Nanobody substitutions against UPF0102 protein AUC69_00115

An arginine projects from a helix of the target, UPF0102 protein AUC69_00115 from Alphaproteobacteria, and meets both CDR1 and CDR2 of the starting nanobody. CDR2 also lies along that helix, while CDR3 reaches between it and a neighbouring strand. Every structure and binding effect described here is computed rather than measured.

Target sequence: MRAARTRAYRRGVFAERLAAALFRLKGYAIVARRYKTPVGEIDLVALRNRSLAFVEVKRRKSQDDAAWTLPTRQRRRIVRAAQYWLASHPEFAGYDMRFDVVLTAPWTWPRHLENAFPV

Starting nanobody: QVQLQESGGGLVQPGGSLRLSCAASGGTQGDATMSWVRQAPGEGREWVSSIVLEPDKPFYADSVKGRFTIARDNVKNTLYLLMDSLKSDDTAVYYCAKFGWIPMKYSPSHWGQGTQVTVSS

A model of the two together, with the target as the first chain:
């Protein structure tokens, strides 16, 4: 139990670090990581040119081109978590924002899906 | 559309208390953050407090923590700001604001007309 949870935690941390590196290479600053709220968690919050990206990192066994999905319930939770983040960071009121997904898998480049879902 | 009307402002002595109300009308869809923002004479707007629905989660500026309380009455569709231990620095016009989603933004989209709070001996 504990060893399996530790390995899953380490794989999650690695995937998030890879996604953060990808965003830094694209000129974003990472302004929050693993932000938790009562209704959901945001994996990364990234900032560039008065634009905020709320990022979900999804780990996959392969970059199979089969459709990925983000269930409506999880999309809603991510949006609600973003509202919580903004409520405590009023300096970002009025910034452009979008919801992105990063797909990671072994032996492949991460895929960055900009505006992966609308609000 | 959504209309916001503030009330409850007035003149109060230092150390006093006031309760501001913001009545919302004109129905909206989806969840929204609501906020109180104030503007002192000759100053820019200063965020005071916000509340996020479900569960209601309040946030406060450092300058008002422990003295102000934001609350919502879902039945009356009214937002409150309970202000205790008022100081002269709290003198300002207080505005109620409701956040909304506009293309690519989540920002204050509806504002009330404001209510004056004056703290003076």
């Amino acid at each position: 139990m504990r060893a399996a949870r530790t390995r899953a935690y380490r794989r999650g941390v690695f995937a998030e670090r890879l996604a953060a590196a990808l965003f830094r290479l694209k000129g974003y600053a990472i302004v929050a990581r693993r932000y938790k709220t009562p209704v959901g968690e945001i994996d990364l919050v990234a900032l560039r040119n008065r634009s905020l990206a709320f990022v979900e990192v999804k780990r996959r066994k392969s970059q199979d081109d089969a459709a990925w999905t983000l269930p409506t319930r999880q999309r809603r939770r991510i949006v609600r978590a973003a509202q919580y983040w903004l409520a405590s960071h009023p300096e970002f009121a009025g910034y452009d924002m979008r919801f992105d997904v990063v797909l990671t898998a072994p032996w492949t480049w991460p895929r960055h899906l900009e505006n992966a879902f609308p609000v | 559309q959504v209309q916001l009307q503030e009330s409850g402002g007035g003149l109060v002595q230092p150390g006093g208390s006031l309760r501001l109300s913001c009545a919302a009308s004109g129905g909206t869809q989806g969840d929204a953050t609501m906020s109180w923002v104030r503007q002192a004479p000759g100053e820019g707007r200063e965020w005071v407090s916000s509340i996020v629905l479900e569960p209601d989660k309040p946030f406060y500026a450092d300058s008002v923590k422990g003295r102000f309380t934001i609350a919502r009455d879902n039945v009356k569709n009214t937002l409150y700001l309970l202000m205790d231990s008022l100081k002269s620095d709290d003198t300002a016009v207080y505005y109620c604001a409701k956040f909304g989603w506009i293309p690519m933004k989540y920002s204050p989209s509806h504002w009330g007309q404001g209510t004056q709070v004056t703290v003076s001996s």

The arginine is target Arg80. All substitutions are in the binder, and each design is built on and compared with the working design, the highest ranked so far.

1. What does P103R do in CDR3? It is predicted to strengthen binding greatly, and it enters the working design. Neither proline nor arginine makes steady contact with the target, but neighbouring binder Met104 gains packing against target Met97, Phe99 and Val119. The benefit may be indirect, with the removal of proline's ring letting the loop settle differently.

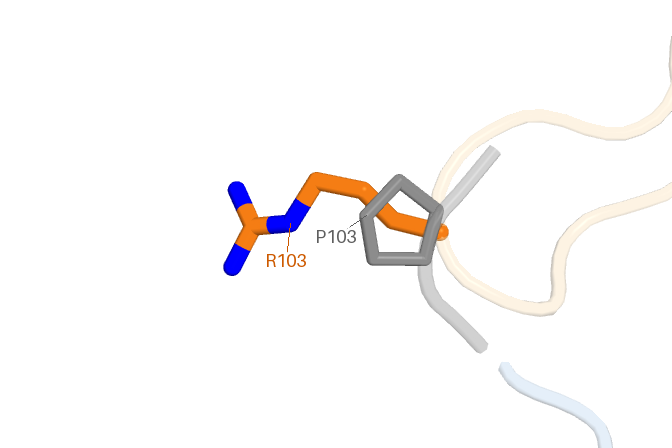
P103R, with the old side chain gray and the new one orange; target residues, blue in close-ups, are too distant to appear here. Throughout, dashed lines are the polar contacts of just the one model drawn; the discussion ignores those that don't recur across predictions.

2. How does T33I in CDR1 fare? It ranks lower and is set aside. Threonine only grazes target Gln83 and Ala87, whereas isoleucine rests against both, and binder Tyr106 gains a hydrogen bond to that glutamine. However, binder Trp101 loses its packing on Gln83, as does binder Met104 on target Met97 and Phe99. Extra bulk here may unsettle CDR3.

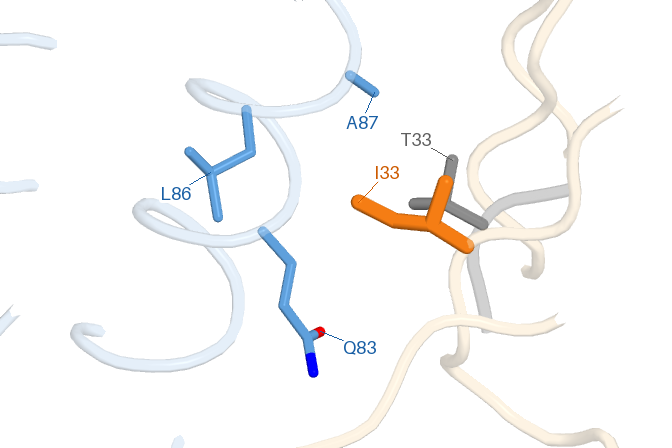
T33I beside target Gln83, Leu86 and Ala87.

3. What follows from K105T in CDR3? This design is expected to be a weaker binder, so lysine stays. Lys105 lies against target Asp96 and forms a salt bridge with it. Threonine offers a hydrogen bond instead and touches target Gly94, which apparently does not make up for the lost charge pair.

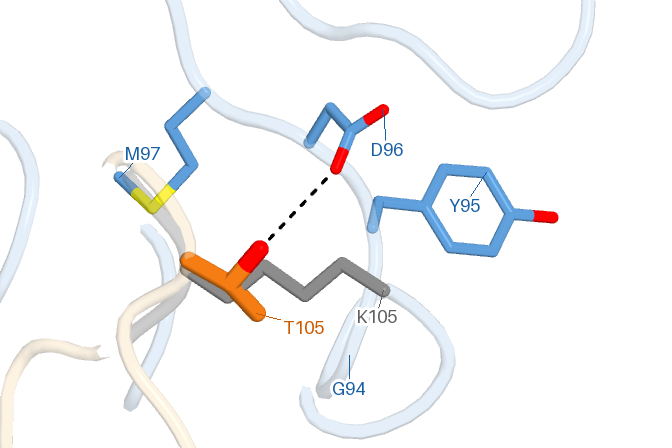
K105T with target Gly94, Tyr95, Asp96 and Met97.

4. Where does P55S + W101F rank? Far lower, and neither substitution is kept. In the working design, Pro55 of CDR2 contacts target Val39, while Trp101 of CDR3 sits among target Val79, Gln83, Met97, Phe99 and Val119, a largely hydrophobic patch. The variant cannot be placed reliably on the target, and this design alone cannot apportion the loss.

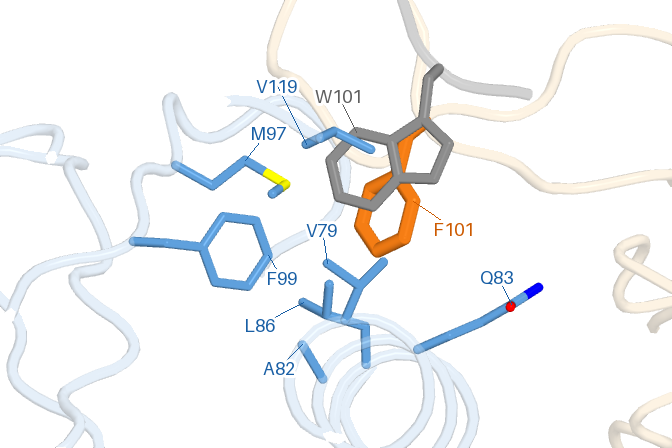
W101F amid target Val79, Gln83, Met97, Phe99 and Val119.

5. What is the effect of K105D + S107D in CDR3? The pair is predicted to weaken binding greatly and is dropped. Beforehand, binder Lys105 pairs with target Asp96, and binder Ser107 just brushes target Gly94. Added negative charge near Asp96 plausibly causes repulsion, but there is no dependable model of the new complex, and neither substitution is isolated.

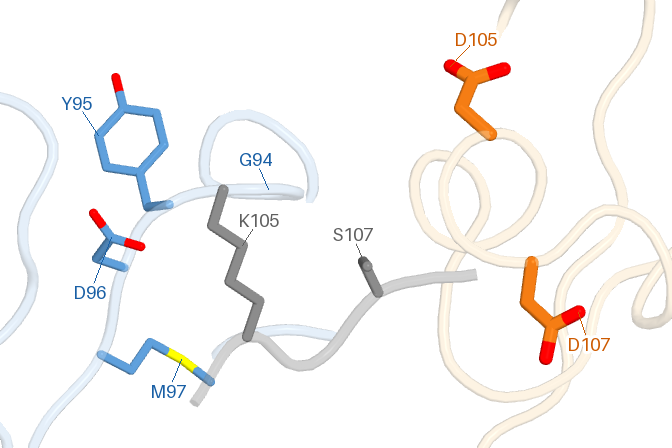
K105D + S107D laid onto the earlier design's pose, near target Gly94 and Asp96.

6. What about P55S alone? It ranks far lower, so proline remains. Serine trades packing on target Val39 for a hydrogen bond to target Tyr84. Binder Leu53 and Glu54 lose their backbone hydrogen bonds to target Arg80, although CDR1 gains hydrogen bonds to target Gln83. Proline's rigidity probably shapes CDR2 for meeting the arginine. This substitution could account for the result in design 4 by itself.

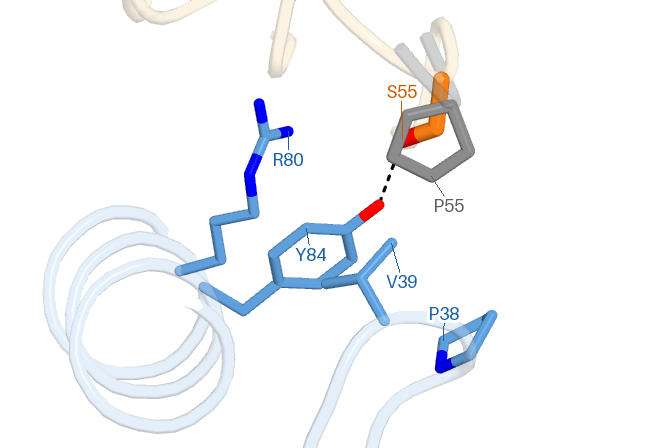
P55S among target Pro38, Val39, Arg80 and Tyr84.

7. How does D31G in CDR1 compare? Weaker binding is predicted, and the working design stands. Asp31 forms salt bridges with target Arg76 and Arg80, whereas glycine, lacking a side chain, only skims target Arg80 and Gln83. Binder Leu53 also loses its backbone hydrogen bond to Arg80, suggesting that the aspartate helps position the arginine.

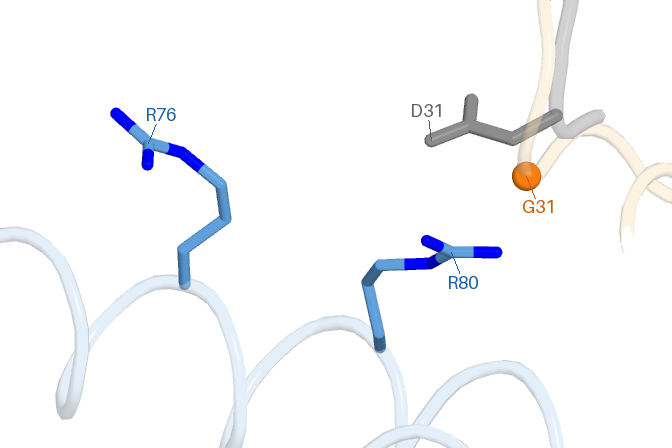
D31G facing target Arg76 and Arg80.

8. What happens with Y106R in CDR3? The result is expected to be a much weaker binder and is not carried forward. Tyrosine lays its ring against target Gln83 and Leu86. The arginine variant has no reliable placement, so its contacts are unknown, but a flexible, charged side chain may be a poor match for this partly nonpolar surface.

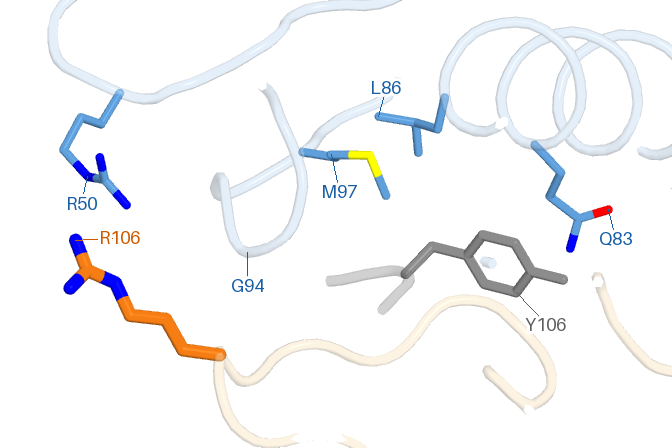
Y106R laid onto the earlier design's pose, with target Arg50, Gln83, Leu86 and Met97.

9. How does F59Q in CDR2 rank? It falls far below the working design, which keeps Phe59. That ring covers Tyr84, Ala87 and Ser88 on the target helix. Polar glutamine would presumably cover them less well, although the variant's position is too uncertain to show this.

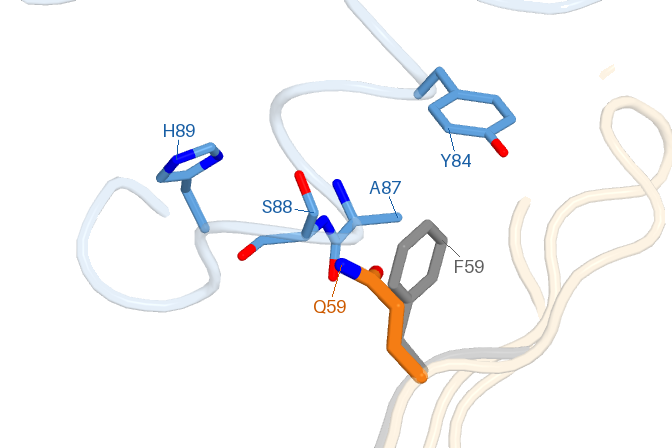
F59Q laid onto the earlier design's pose, beside target Tyr84, Ala87 and Ser88.

10. What comes of K57M + G100E? The pair is predicted to strengthen binding, and both join the working design. In CDR2, methionine keeps lysine's contact with target Tyr84 and adds target Pro38, rings that suit a nonpolar partner. Binder Pro55 gains packing on Pro38 and a backbone hydrogen bond to Tyr84, and binder Asp31 gains one to target Gln83. CDR3 position 100 has no steady target contact before or after. The contacts point toward Met57, but the two effects are not separated.

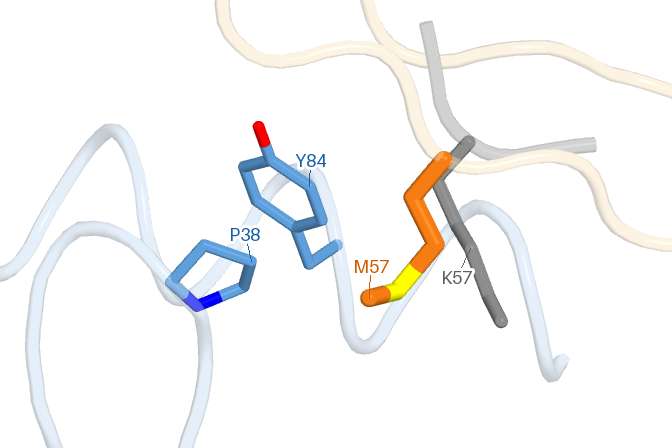
K57M next to target Pro38 and Tyr84.

11. What does D31L do in CDR1? It is predicted to weaken binding sharply and is discarded. Aspartate's salt bridge to target Arg80 and backbone hydrogen bond to target Gln83 give way to glancing contacts, and binder Pro55 loses its packing on target Pro38. Together with D31G, this suggests that the position needs negative charge, for which nonpolar bulk is no replacement.

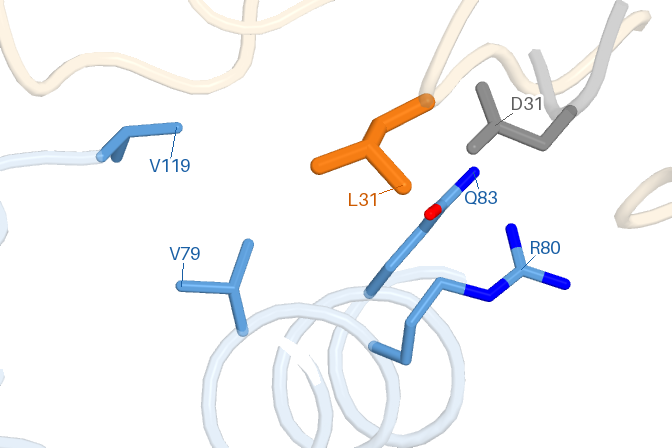
D31L, with the old binder laid onto the new pose, near target Val79, Arg80, Gln83 and Val119.

12. How does F59W fare? It ranks far lower, leaving phenylalanine in place. Tryptophan keeps contact with target Tyr84 but gives up Ala87 and Ser88, and the nanobody shifts. Binder Trp47 and Phe99 pick up contacts with the helix, but binder Asp31 loses packing on target Arg80, and binder Pro55 loses its hold on target Pro38 and Tyr84. The larger ring seems not to fit the original arrangement.

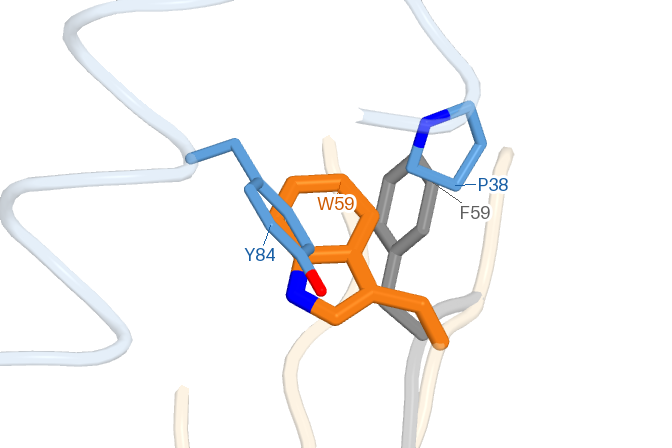
F59W, with the old binder laid onto the new pose, beside target Pro38 and Tyr84.

13. What is the effect of Q29F in CDR1? This design is expected to be a stronger binder and becomes the working design. Neither side chain touches the target steadily. Elsewhere, binder Met104 gains packing on target Asp96 and loses it on target Phe99, while binder Asp31 and Trp101 lose contacts with target Gln83. These changes do not explain the gain.

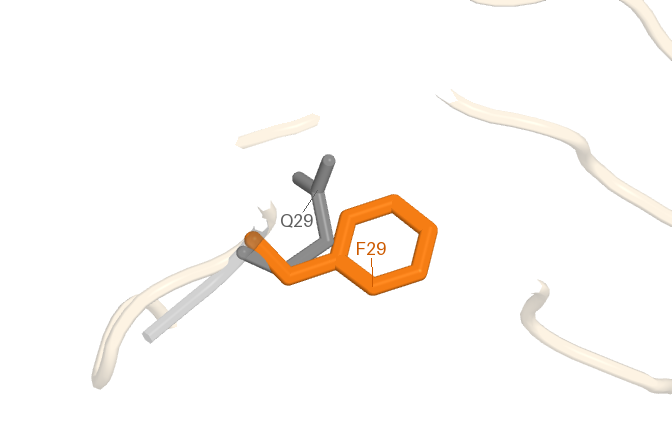
Q29F, with no target residue near enough to be drawn.

14. Where does M57Y rank? About level with the working design, so methionine is retained. Tyrosine rests against the same target residues, Pro38 and Tyr84, although binder Pro55 loses its packing on Pro38. Either side chain appears to supply the nonpolar surface this spot accepts.

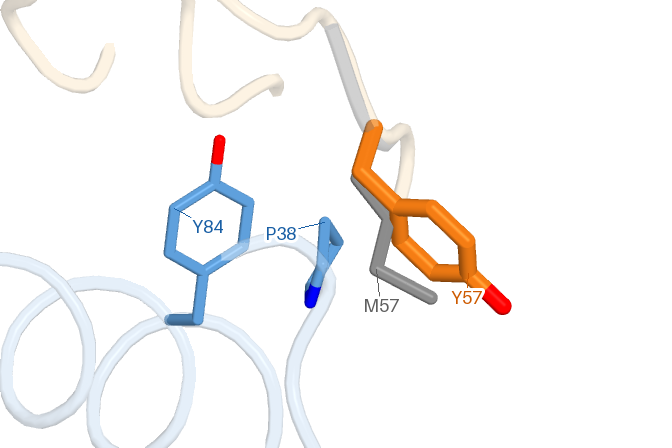
M57Y against target Pro38 and Tyr84.

15. What follows from E54G + W101F? Much weaker binding is predicted, and both are left behind. Gly54 preserves the backbone hydrogen bond to target Arg80. Phe101 keeps tryptophan's contacts with target Val79, Met97, Phe99 and Val119 and adds Leu86, while binder Met104 loses packing on target Asp96. Such similar contacts hardly explain the drop. Glycine may loosen CDR2, or the smaller ring may fill the patch less well, but neither substitution is tested alone.

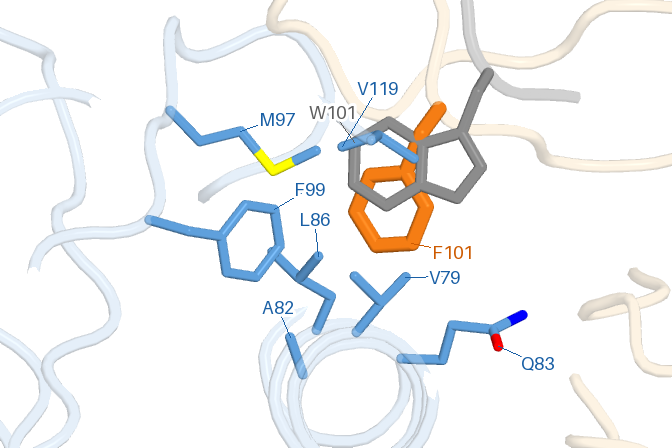
W101F surrounded by target Val79, Leu86, Met97, Phe99 and Val119.

16. How does F59K compare? It ranks lower and is not adopted. Phenylalanine here rests on target Ala87 and Ser88. Lysine lies along target Tyr84 and Ser88 and forms hydrogen bonds to target Tyr35, Ser88 and the Tyr84 backbone. Meanwhile, binder Pro55 loses its contacts with target Pro38 and Tyr84, so the new polar bonds may come at the expense of the loop's fit.

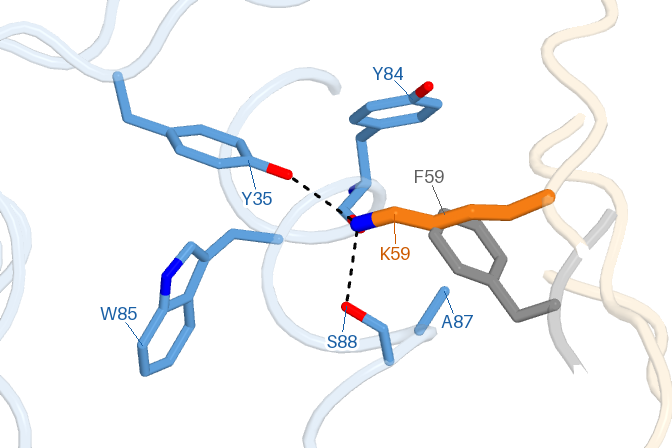
F59K with target Tyr35, Tyr84, Ala87 and Ser88.

The best overall is design 13, which carries Q29F + K57M + G100E + P103R. It ranks far higher than the start, and its interface is predicted with confidence.

Final nanobody: QVQLQESGGGLVQPGGSLRLSCAASGGTFGDATMSWVRQAPGEGREWVSSIVLEPDMPFYADSVKGRFTIARDNVKNTLYLLMDSLKSDDTAVYYCAKFEWIRMKYSPSHWGQGTQVTVSS

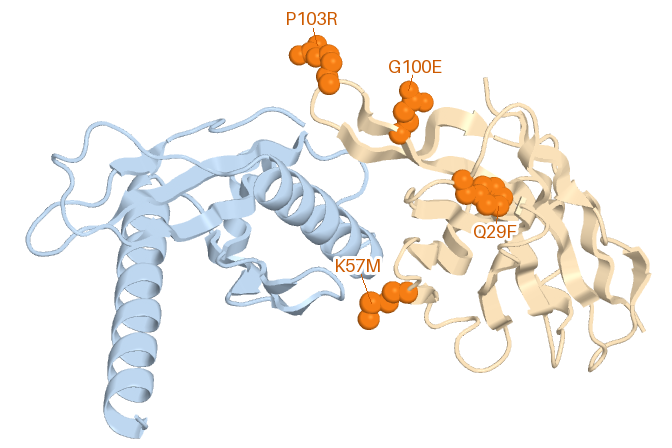
The whole final complex, with the target pale blue, the binder pale orange and the side chains that differ from the start as orange spheres.

Around target Arg80, the predictions favor a binder with acidic Asp31 and backbone hydrogen bonds from positions 53 and 54, probably supported by a rigid Pro55. They favor methionine or tyrosine at binder position 57, against target Pro38 and Tyr84, and phenylalanine at 59, against target Ala87 and Ser88.

In CDR3, the favored binder places Trp101 on the target's hydrophobic patch, pairs the Met104 backbone with target Met97, sets positive Lys105 against target Asp96, and rests aromatic Tyr106 on target Gln83 and Leu86. Binder Arg103 and Phe29 are favored without steady target contacts, while the separate value of Glu100 is unknown.

The predictions argue against removing the charges at binder positions 31 and 105, and against isoleucine at 33, serine at 55, arginine at 106, or glutamine, lysine or tryptophan at 59. Phenylalanine at 101 appears only in poorly ranked pairs and remains suspect. Any new contact is best weighed against those it displaces elsewhere on the interface.